Engineer: What is the target, and where would an antibody sit on it?

Analyst: It is FlgB, a flagellar basal body rod protein from unclassified Candidatus Rokubacteria. The site combines helices, short strands and loops. Every structure here is computed, and outcomes reflect predictions about the interface, not measured affinities.

Engineer: The target sequence is MLSRLFEGTVDRLSQGLAFARERQAVVARNIANAETPGYQAQDVVFDDLLASASSGGPGAPAAAAPSRQIPARDGLARSDGNDVHLDRQMARLAETQIYQQALVQILSSHFTALKQAISGRV

The starting antibody Fv, numbered sequentially along each chain, is VH: EVQLVESGGGLVQPGGSLRLSCAASGFTISDYSMHWVRQATGKGLEWVSGITRLGYIQYPDSVKGRFTISRENAKNSLYLQMNSLRAGDTAVYYCARLVLYFSYGGGGMDVWGQGTTVTVSS VL: DIQMTQSPSTLSASVGDRVTITCRASQSIQIFLAWYQQKPGKAPKLLIYKASSLESGVPSRFSGSGSGTEFTLTISSLQPDDFATYYCKQFLGLRTFGQGTKVEIK

Folding the sequences together gives this model.
Amino acid sequence: MLSRLFEGTVDRLSQGLAFARERQAVVARNIANAETPGYQAQDVVFDDLLASASSGGPGAPAAAAPSRQIPARDGLARSDGNDVHLDRQMARLAETQIYQQALVQILSSHFTALKQAISGRV
Amino acid sequence: EVQLVESGGGLVQPGGSLRLSCAASGFTISDYSMHWVRQATGKGLEWVSGITRLGYIQYPDSVKGRFTISRENAKNSLYLQMNSLRAGDTAVYYCARLVLYFSYGGGGMDVWGQGTTVTVSS
Amino acid sequence: DIQMTQSPSTLSASVGDRVTITCRASQSIQIFLAWYQQKPGKAPKLLIYKASSLESGVPSRFSGSGSGTEFTLTISSLQPDDFATYYCKQFLGLRTFGQGTKVEIK
């Protein structure tokens, strides 16, 4: 019974953390190419998993499909065609870390509830 | 070019059922989280249901067990099956698309349809 | 559920005024908040997402600020096109909207 309470939550958290990890990698690649002529900054297609992760319950099976990358479109490209804006990339890293922390907090809350249920069933 | 068009609204008696449709054009519906939002005459907006890109589904308590969101990727369409309708379900029903880009879970509904009216009356 | 409370419910203002609308969450929602504009008979339009980011095509006189439980939408110089109802919406948990703020001509 308790494992079924967390079944959908773990899957949703795993998907959310995978998206966050992918975004960090894409942003790191943008930063590494800040001076590469013609480079176009990319970002990651995201799924809205916070509400789903916090409520648990059944859902459709997670697709095996990876994240989808899209142009960041942060502003005008420079004369060499490079459109990387480092301040935007640093903001994206901070945003991604905040999202990861929200997912971890949701997981922590579920584990705290589980520990209390186990303890209360003495 | 990007457009959402709702249909299927009408007059129905309490306890009845109705199925709303939302046809999308200019984008692929399965790439986005999709939502239904309703608004009673002279009242505020109320979120009614959502389905994430990965297929996770959410409902508020006010409609849980009575409404079912679904999508049909082959027809690029979103649906809301409404059962056990009550007078309080009378509203304009909008479908909305959640923004794609990764920004703290997207957050904003950037494309809305024109709405379809549901009236639940004896 | 996370409740969103807007104030004021109705606001009378003149063209050129600075208008401020507030939205309070019943618990911290960090920056997971969006603002919408709605004109009579029309669908809502996204103005601000993640508390302070301006949606493409939205005039720069609109700005958003805040985090945690307190958020503001500011219109720096009200224009005739801005008389409408404004809604905040949180997206940390199940989506909930504020009750709306109607901005009327004085």

It has no reliable pose, so its contacts are unknown. True or false: heavy S103T, in CDR-H3, binds less tightly than this baseline.

Analyst: True, it is predicted to bind less tightly. Threonine adds a methyl group, but the pose remains too uncertain to explain the loss.

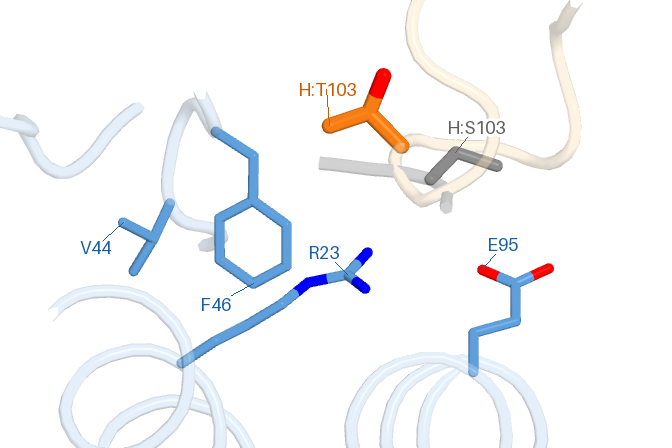
Heavy S103T near target Arg23, Phe46 and Glu95, with old side chains gray, new ones orange and target residues blue. Only one of the repeated predictions is pictured each time, with dashes for its possible hydrogen bonds; the description keeps to bonds found in a majority of the models.

Engineer: Does heavy L100I+F102Y, in the same loop, make a better or worse binder?

Analyst: A worse one, by prediction. Shifting a branch and adding a hydroxyl leave the placement unresolved.

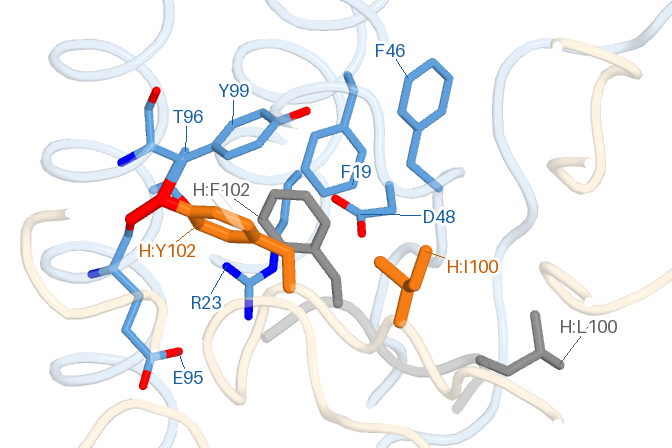
Heavy L100I+F102Y near target Phe46, Asp48 and Tyr99.

Engineer: Is heavy G55R+Q58K+Y101D with light F32L a gain, a loss or neutral?

Analyst: A predicted loss. It adds three charges and removes two aromatic rings, with no dependable pose to show which matters.

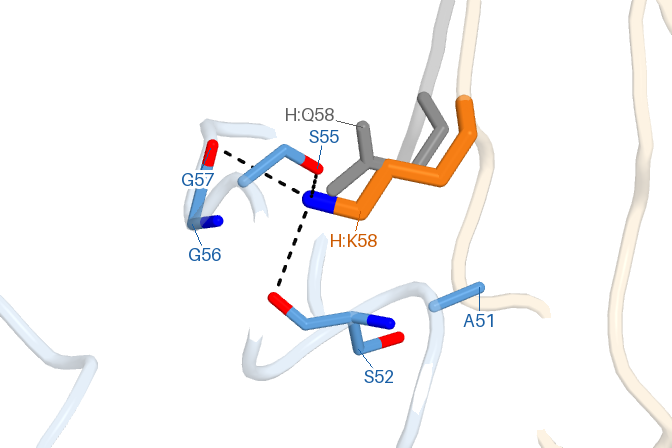
Heavy Q58K near target Ala51, Ser52 and Ser55.

Engineer: Does heavy F102R+S103N with light Q30W+F32L improve complementarity?

Analyst: No, modelled binding worsens, again without a settled pose. Light F32L recurs, but never appears alone.

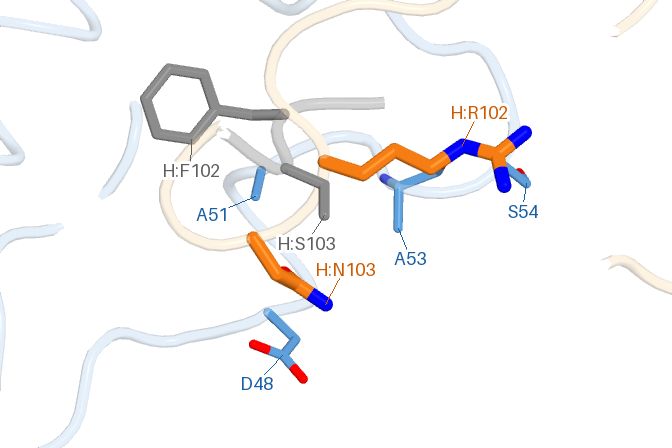
Heavy F102R+S103N near target Asp48 and Ala51, with the old binder laid onto the new pose.

Engineer: Suppose light K50R goes into CDR-L2. Is that an upgrade?

Analyst: Probably a downgrade in predicted binding. The charge stays positive, and no trustworthy contacts explain the difference.

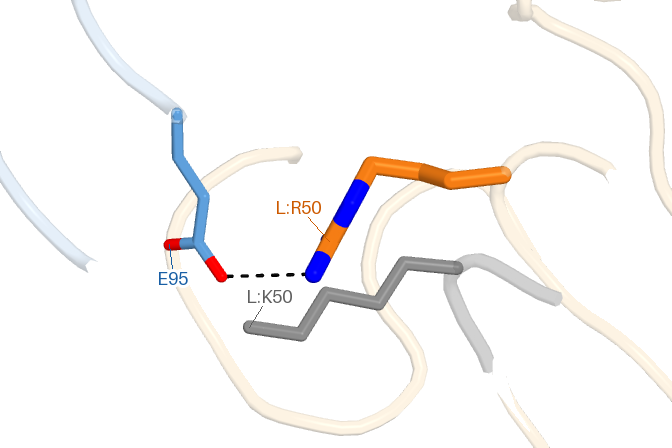
Light K50R near target Glu95.

Engineer: Would binding be better or worse after light Q30L, in CDR-L1?

Analyst: Far better, as modelled, and this becomes the baseline. A credible pose emerges, with light Leu30 against target Ile98, Gln101 and Ala102. Replacing a polar amide with a hydrocarbon probably suits this largely nonpolar patch of helix.

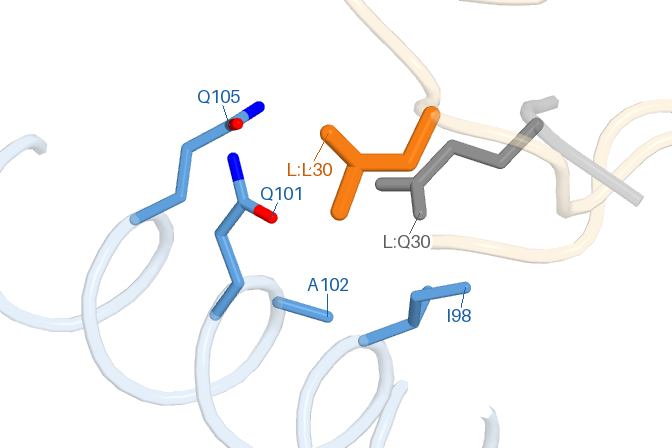
Light Q30L with target Ile98, Gln101, Ala102 and Gln105.

Engineer: Next is heavy Y56E+L100R+S103R with light G93I. Heavy Tyr56, in CDR-H2, lies against target Arg12, Leu49, Ser52 and Ala60 and hydrogen-bonds to Gln15. Heavy Leu100 touches target Asp47, heavy Ser103 has no steady partner, and light Gly93 grazes target Ala51 and Ser54. True or false: this binds less tightly.

Analyst: False; it is predicted to bind far more tightly, and all four substitutions carry forward. The pose shifts, and heavy Glu56, Arg100 and Arg103 form salt bridges with target Arg12, Asp47 and Asp43, respectively. Heavy Arg53 trades its hydrogen bonds for another bridge to Asp47, while light Ile93 makes little contact. Charge matching plausibly helps, though no substitution can take sole credit.

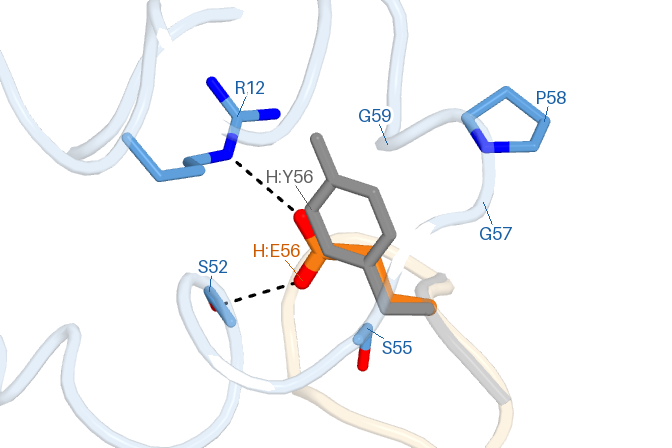
Heavy Y56E with target Arg12, Ser52 and Ser55, with the old binder laid onto the new pose.

Engineer: Heavy Leu54 rests on target Arg12, and light Phe91 on target Leu50. Does heavy L54Y with light F91Y make a better or worse binder?

Analyst: A better one in the predictions, so both join the baseline. Heavy Tyr54 keeps Arg12, reaches target Leu49 and Ala64, and hydrogen-bonds to Asp47 and the Ala65 backbone. Light Tyr91 loses steady contact. The heavy tyrosine's ring and hydroxyl are the likelier cause, though the pair is not separated.

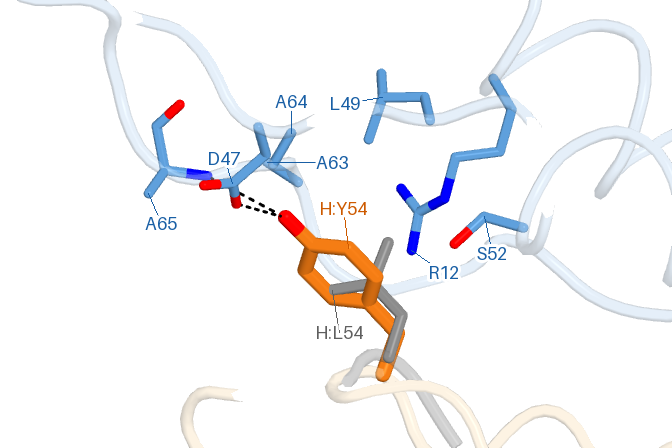
Heavy L54Y with target Arg12, Asp47, Leu49, Ala64 and Ala65.

Engineer: How would you label heavy Y101G+G106L+G107Q with light L92I? Heavy Tyr101 covers target Val45, Phe46 and Asp47, both glycines skim target Asp48, and light Leu92, in CDR-L3, meets target Ala102, Gln105 and Ile106.

Analyst: A large predicted loss, and the pose becomes unreliable. Removing the ring may cost packing, while replacing the glycines may crowd or stiffen CDR-H3.

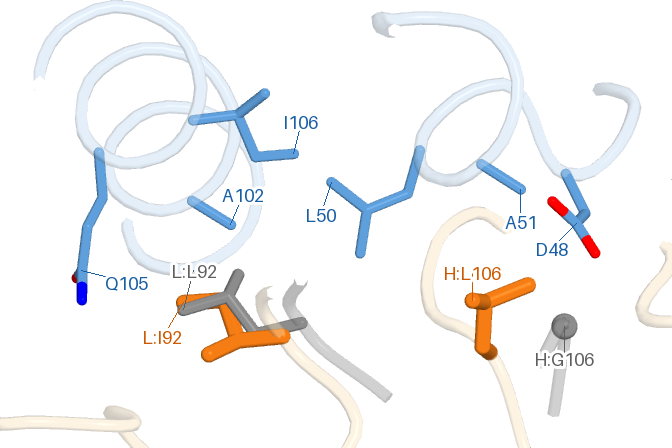
Light L92I and heavy G106L near target Asp48, Ala102, Gln105 and Ile106.

Engineer: Besides bridging to target Asp43, heavy Arg103 contacts Ile70 and the Ala72 backbone, though it sits near the like-charged Arg92. Heavy Gly106 just brushes target Asp48. Does heavy R103F+G106N improve the fit?

Analyst: No, computed binding worsens sharply. Heavy Phe103 touches only target Val45. Heavy Asn106 gains a backbone hydrogen bond to target Asp48, but heavy Arg100 loses its own. Giving up the Asp43 salt bridge probably contributes.

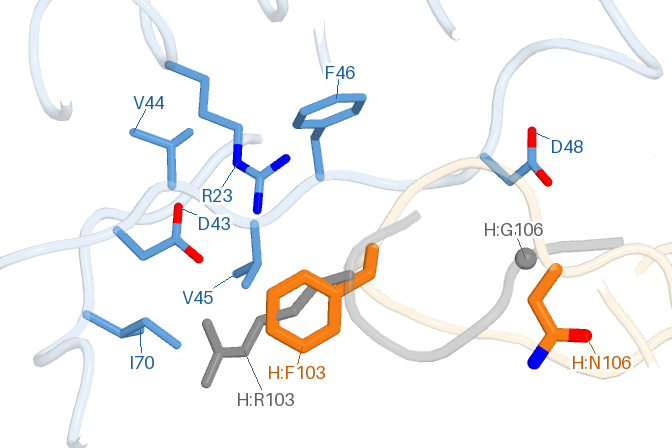
Heavy R103F+G106N near target Asp43, Val45, Asp48 and Ile70.

Engineer: Would heavy Y101F+Y104Q with light S28G+L92I be an upgrade? Both tyrosines touch target Val45, light Ser28 makes a backbone hydrogen bond to target Gln105, and light Leu92 lies along that same helix.

Analyst: No, a steep predicted downgrade. Heavy Phe101 moves to target Asp48, Glu95 and Tyr99, heavy Gln104 finds no steady partner, and heavy Arg100 loses target Asp47 and Asp48. Light Gly28 keeps its bond, but light Ile92 drops target Ile106. Rearrangement of CDR-H3 may explain much of the loss.

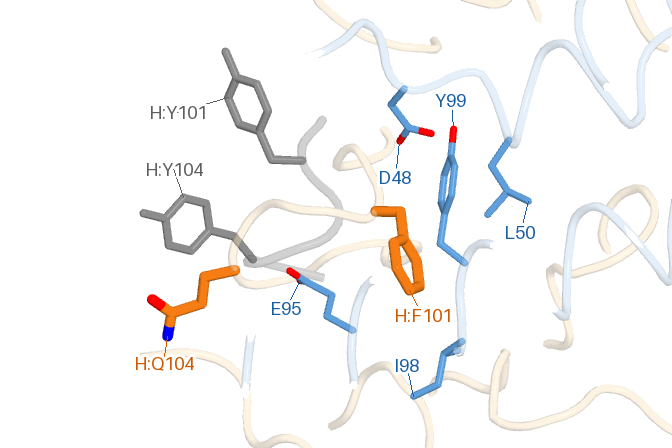
Heavy Y101F+Y104Q near target Asp48, Glu95 and Tyr99, with the old binder laid onto the new pose.

Engineer: Heavy Glu56 pairs with target Arg12, hydrogen-bonds to Ser52 and touches Ser55. Better or worse after reverting it with heavy E56Y?

Analyst: Neither; modelled binding is similar, and the glutamate stays. The tyrosine spreads over target Gly8, Arg12, Ser52, Ser55, Pro58 and Gly59 and hydrogen-bonds to the Gly8 backbone. Broader packing seems to offset the salt bridge, which suggests the earlier gain owed more to the accompanying substitutions.

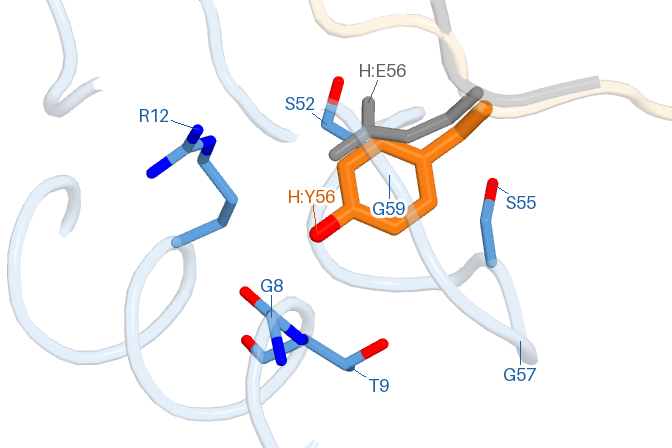
Heavy E56Y with target Gly8, Arg12, Ser52 and Ser55.

Engineer: Consider heavy Y54L+R103S with light L30Q+R95Y. The first three restore starting residues at positions touching target Asp47, Asp43 and Ile98, respectively, while light Arg95 grazes target Ala51. True or false: this binds less tightly.

Analyst: True, far less tightly by prediction, and in a different pose. Heavy Leu54 moves to target Asp48 and Pro66, and heavy Ser103 hardly reaches target Glu95. Light Gln30 keeps target Ile98 and Ala102 but loses Gln101, and light Tyr95 has no steady contact. Several anchors probably weaken together.

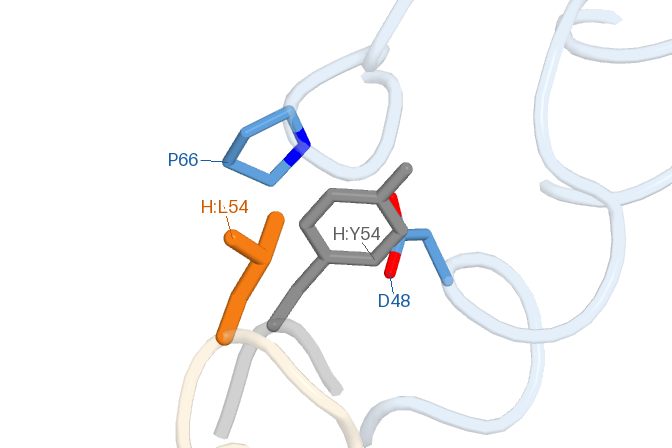
Heavy Y54L with target Asp48 and Pro66, with the old binder laid onto the new pose.

Engineer: Light Leu92 sits on target Ala102, Gln105 and Ile106, and light Leu94 skims target Ser54. Does light L92E+L94Y give a better or worse binder?

Analyst: A much worse one is expected, with no reliable pose. Burying a carboxylate against alanine and isoleucine would be costly, though the bulkier tyrosine could also interfere.

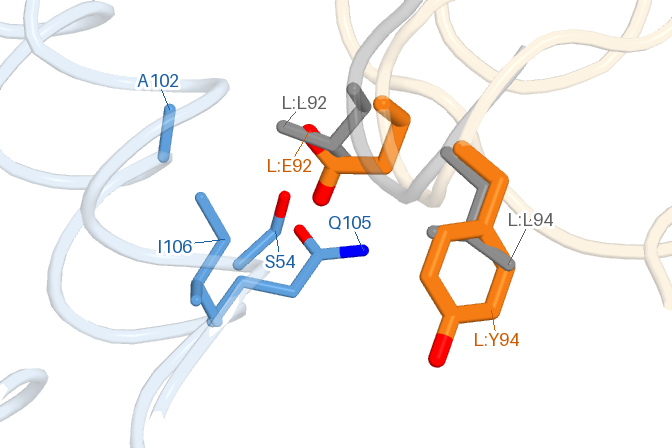
Light L92E+L94Y near target Ser54, Ala102 and Ile106, with the variant laid onto the earlier pose.

Engineer: Heavy Arg100 bridges to target Asp47 and bonds backbone to backbone with Asp48, which heavy Gly107 brushes. Is heavy R100Y+G107D a gain, a loss or neutral?

Analyst: A large computed loss. The pose shifts: heavy Tyr100 hydrogen-bonds to target Asp48 and touches Ala51, and heavy Asp107 grazes target Ser55. Heavy Arg53 and Tyr54 also lose their bonds to target Asp47. Removing a positive charge and adding a negative one likely suits this acidic loop poorly.

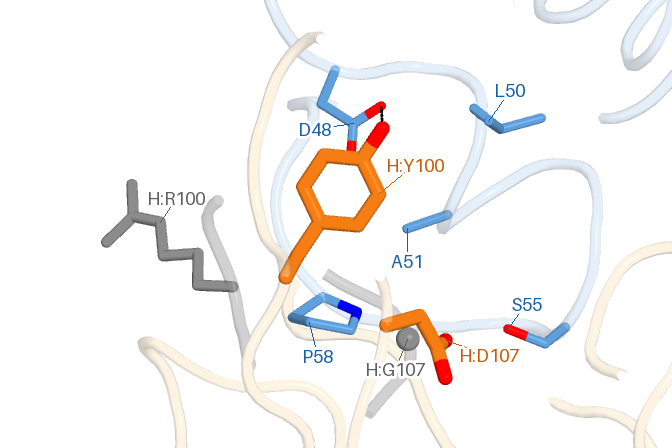
Heavy R100Y+G107D near target Asp48, Ala51 and Ser55, with the old binder laid onto the new pose.

Engineer: Does heavy R100K+F102W+Y104R with light I31F improve complementarity? Heavy Arg100 holds target Asp47, and heavy Tyr104 touches target Val45. Heavy Phe102 contacts target Phe46, Asp48, Glu95 and Tyr99 and bonds to the Phe46 backbone. Light Ile31 meets target Ile98.

Analyst: No, predicted binding falls a long way. Heavy Lys100 keeps the backbone bond to target Asp48 but loses Asp47. Heavy Trp102 loses Asp48 and the Phe46 backbone bond, and heavy Arg104 lacks a steady partner. Light Phe31 adds target Glu95, while light Phe32 loses target Tyr99. Charge alone may not suffice at heavy 100, and the larger rings may disturb the fit.

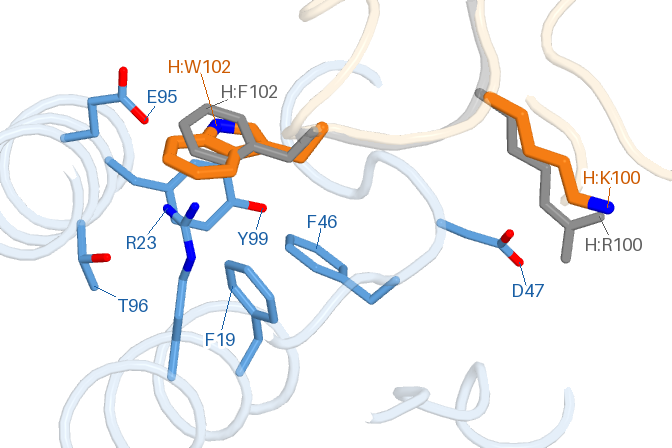
Heavy R100K+F102W near target Phe46, Asp47, Glu95 and Tyr99.

Engineer: Which design comes out best?

Analyst: The one carrying heavy L54Y+Y56E+L100R+S103R and light Q30L+F91Y+G93I. It is predicted to bind far better than the start, with a confidently modelled interface.

Its sequence is VH: EVQLVESGGGLVQPGGSLRLSCAASGFTISDYSMHWVRQATGKGLEWVSGITRYGEIQYPDSVKGRFTISRENAKNSLYLQMNSLRAGDTAVYYCARLVRYFRYGGGGMDVWGQGTTVTVSS VL: DIQMTQSPSTLSASVGDRVTITCRASQSILIFLAWYQQKPGKAPKLLIYKASSLESGVPSRFSGSGSGTEFTLTISSLQPDDFATYYCKQYLILRTFGQGTKVEIK

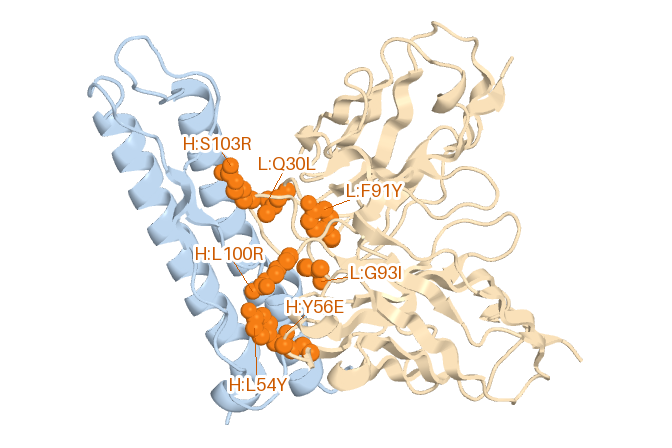
The final complex, with the target pale blue, the binder pale orange and side chains differing from the start as orange spheres.

Engineer: What does this target want from a binder?

Analyst: The predictions favor nonpolar side chains against the target helix from Ile98 to Ile106. Leucine at light 30 has the clearest evidence, with light Ile31, Phe32 and Leu92 packing alongside it and light Lys50 pairing with target Glu95.

They also favor arginines at heavy 53, 100 and 103 facing target Asp47 and Asp43, aromatics at heavy 101, 102 and 104 around target Val45 and Phe46, and tyrosine at heavy 54 for packing plus hydrogen bonds. Heavy 56 accepts glutamate or tyrosine.

They disfavor removing those arginines or rings, replacing the glycines at heavy 106 and 107, and putting a negative charge at light 92, although each of these warnings rests on substitutions made in combination.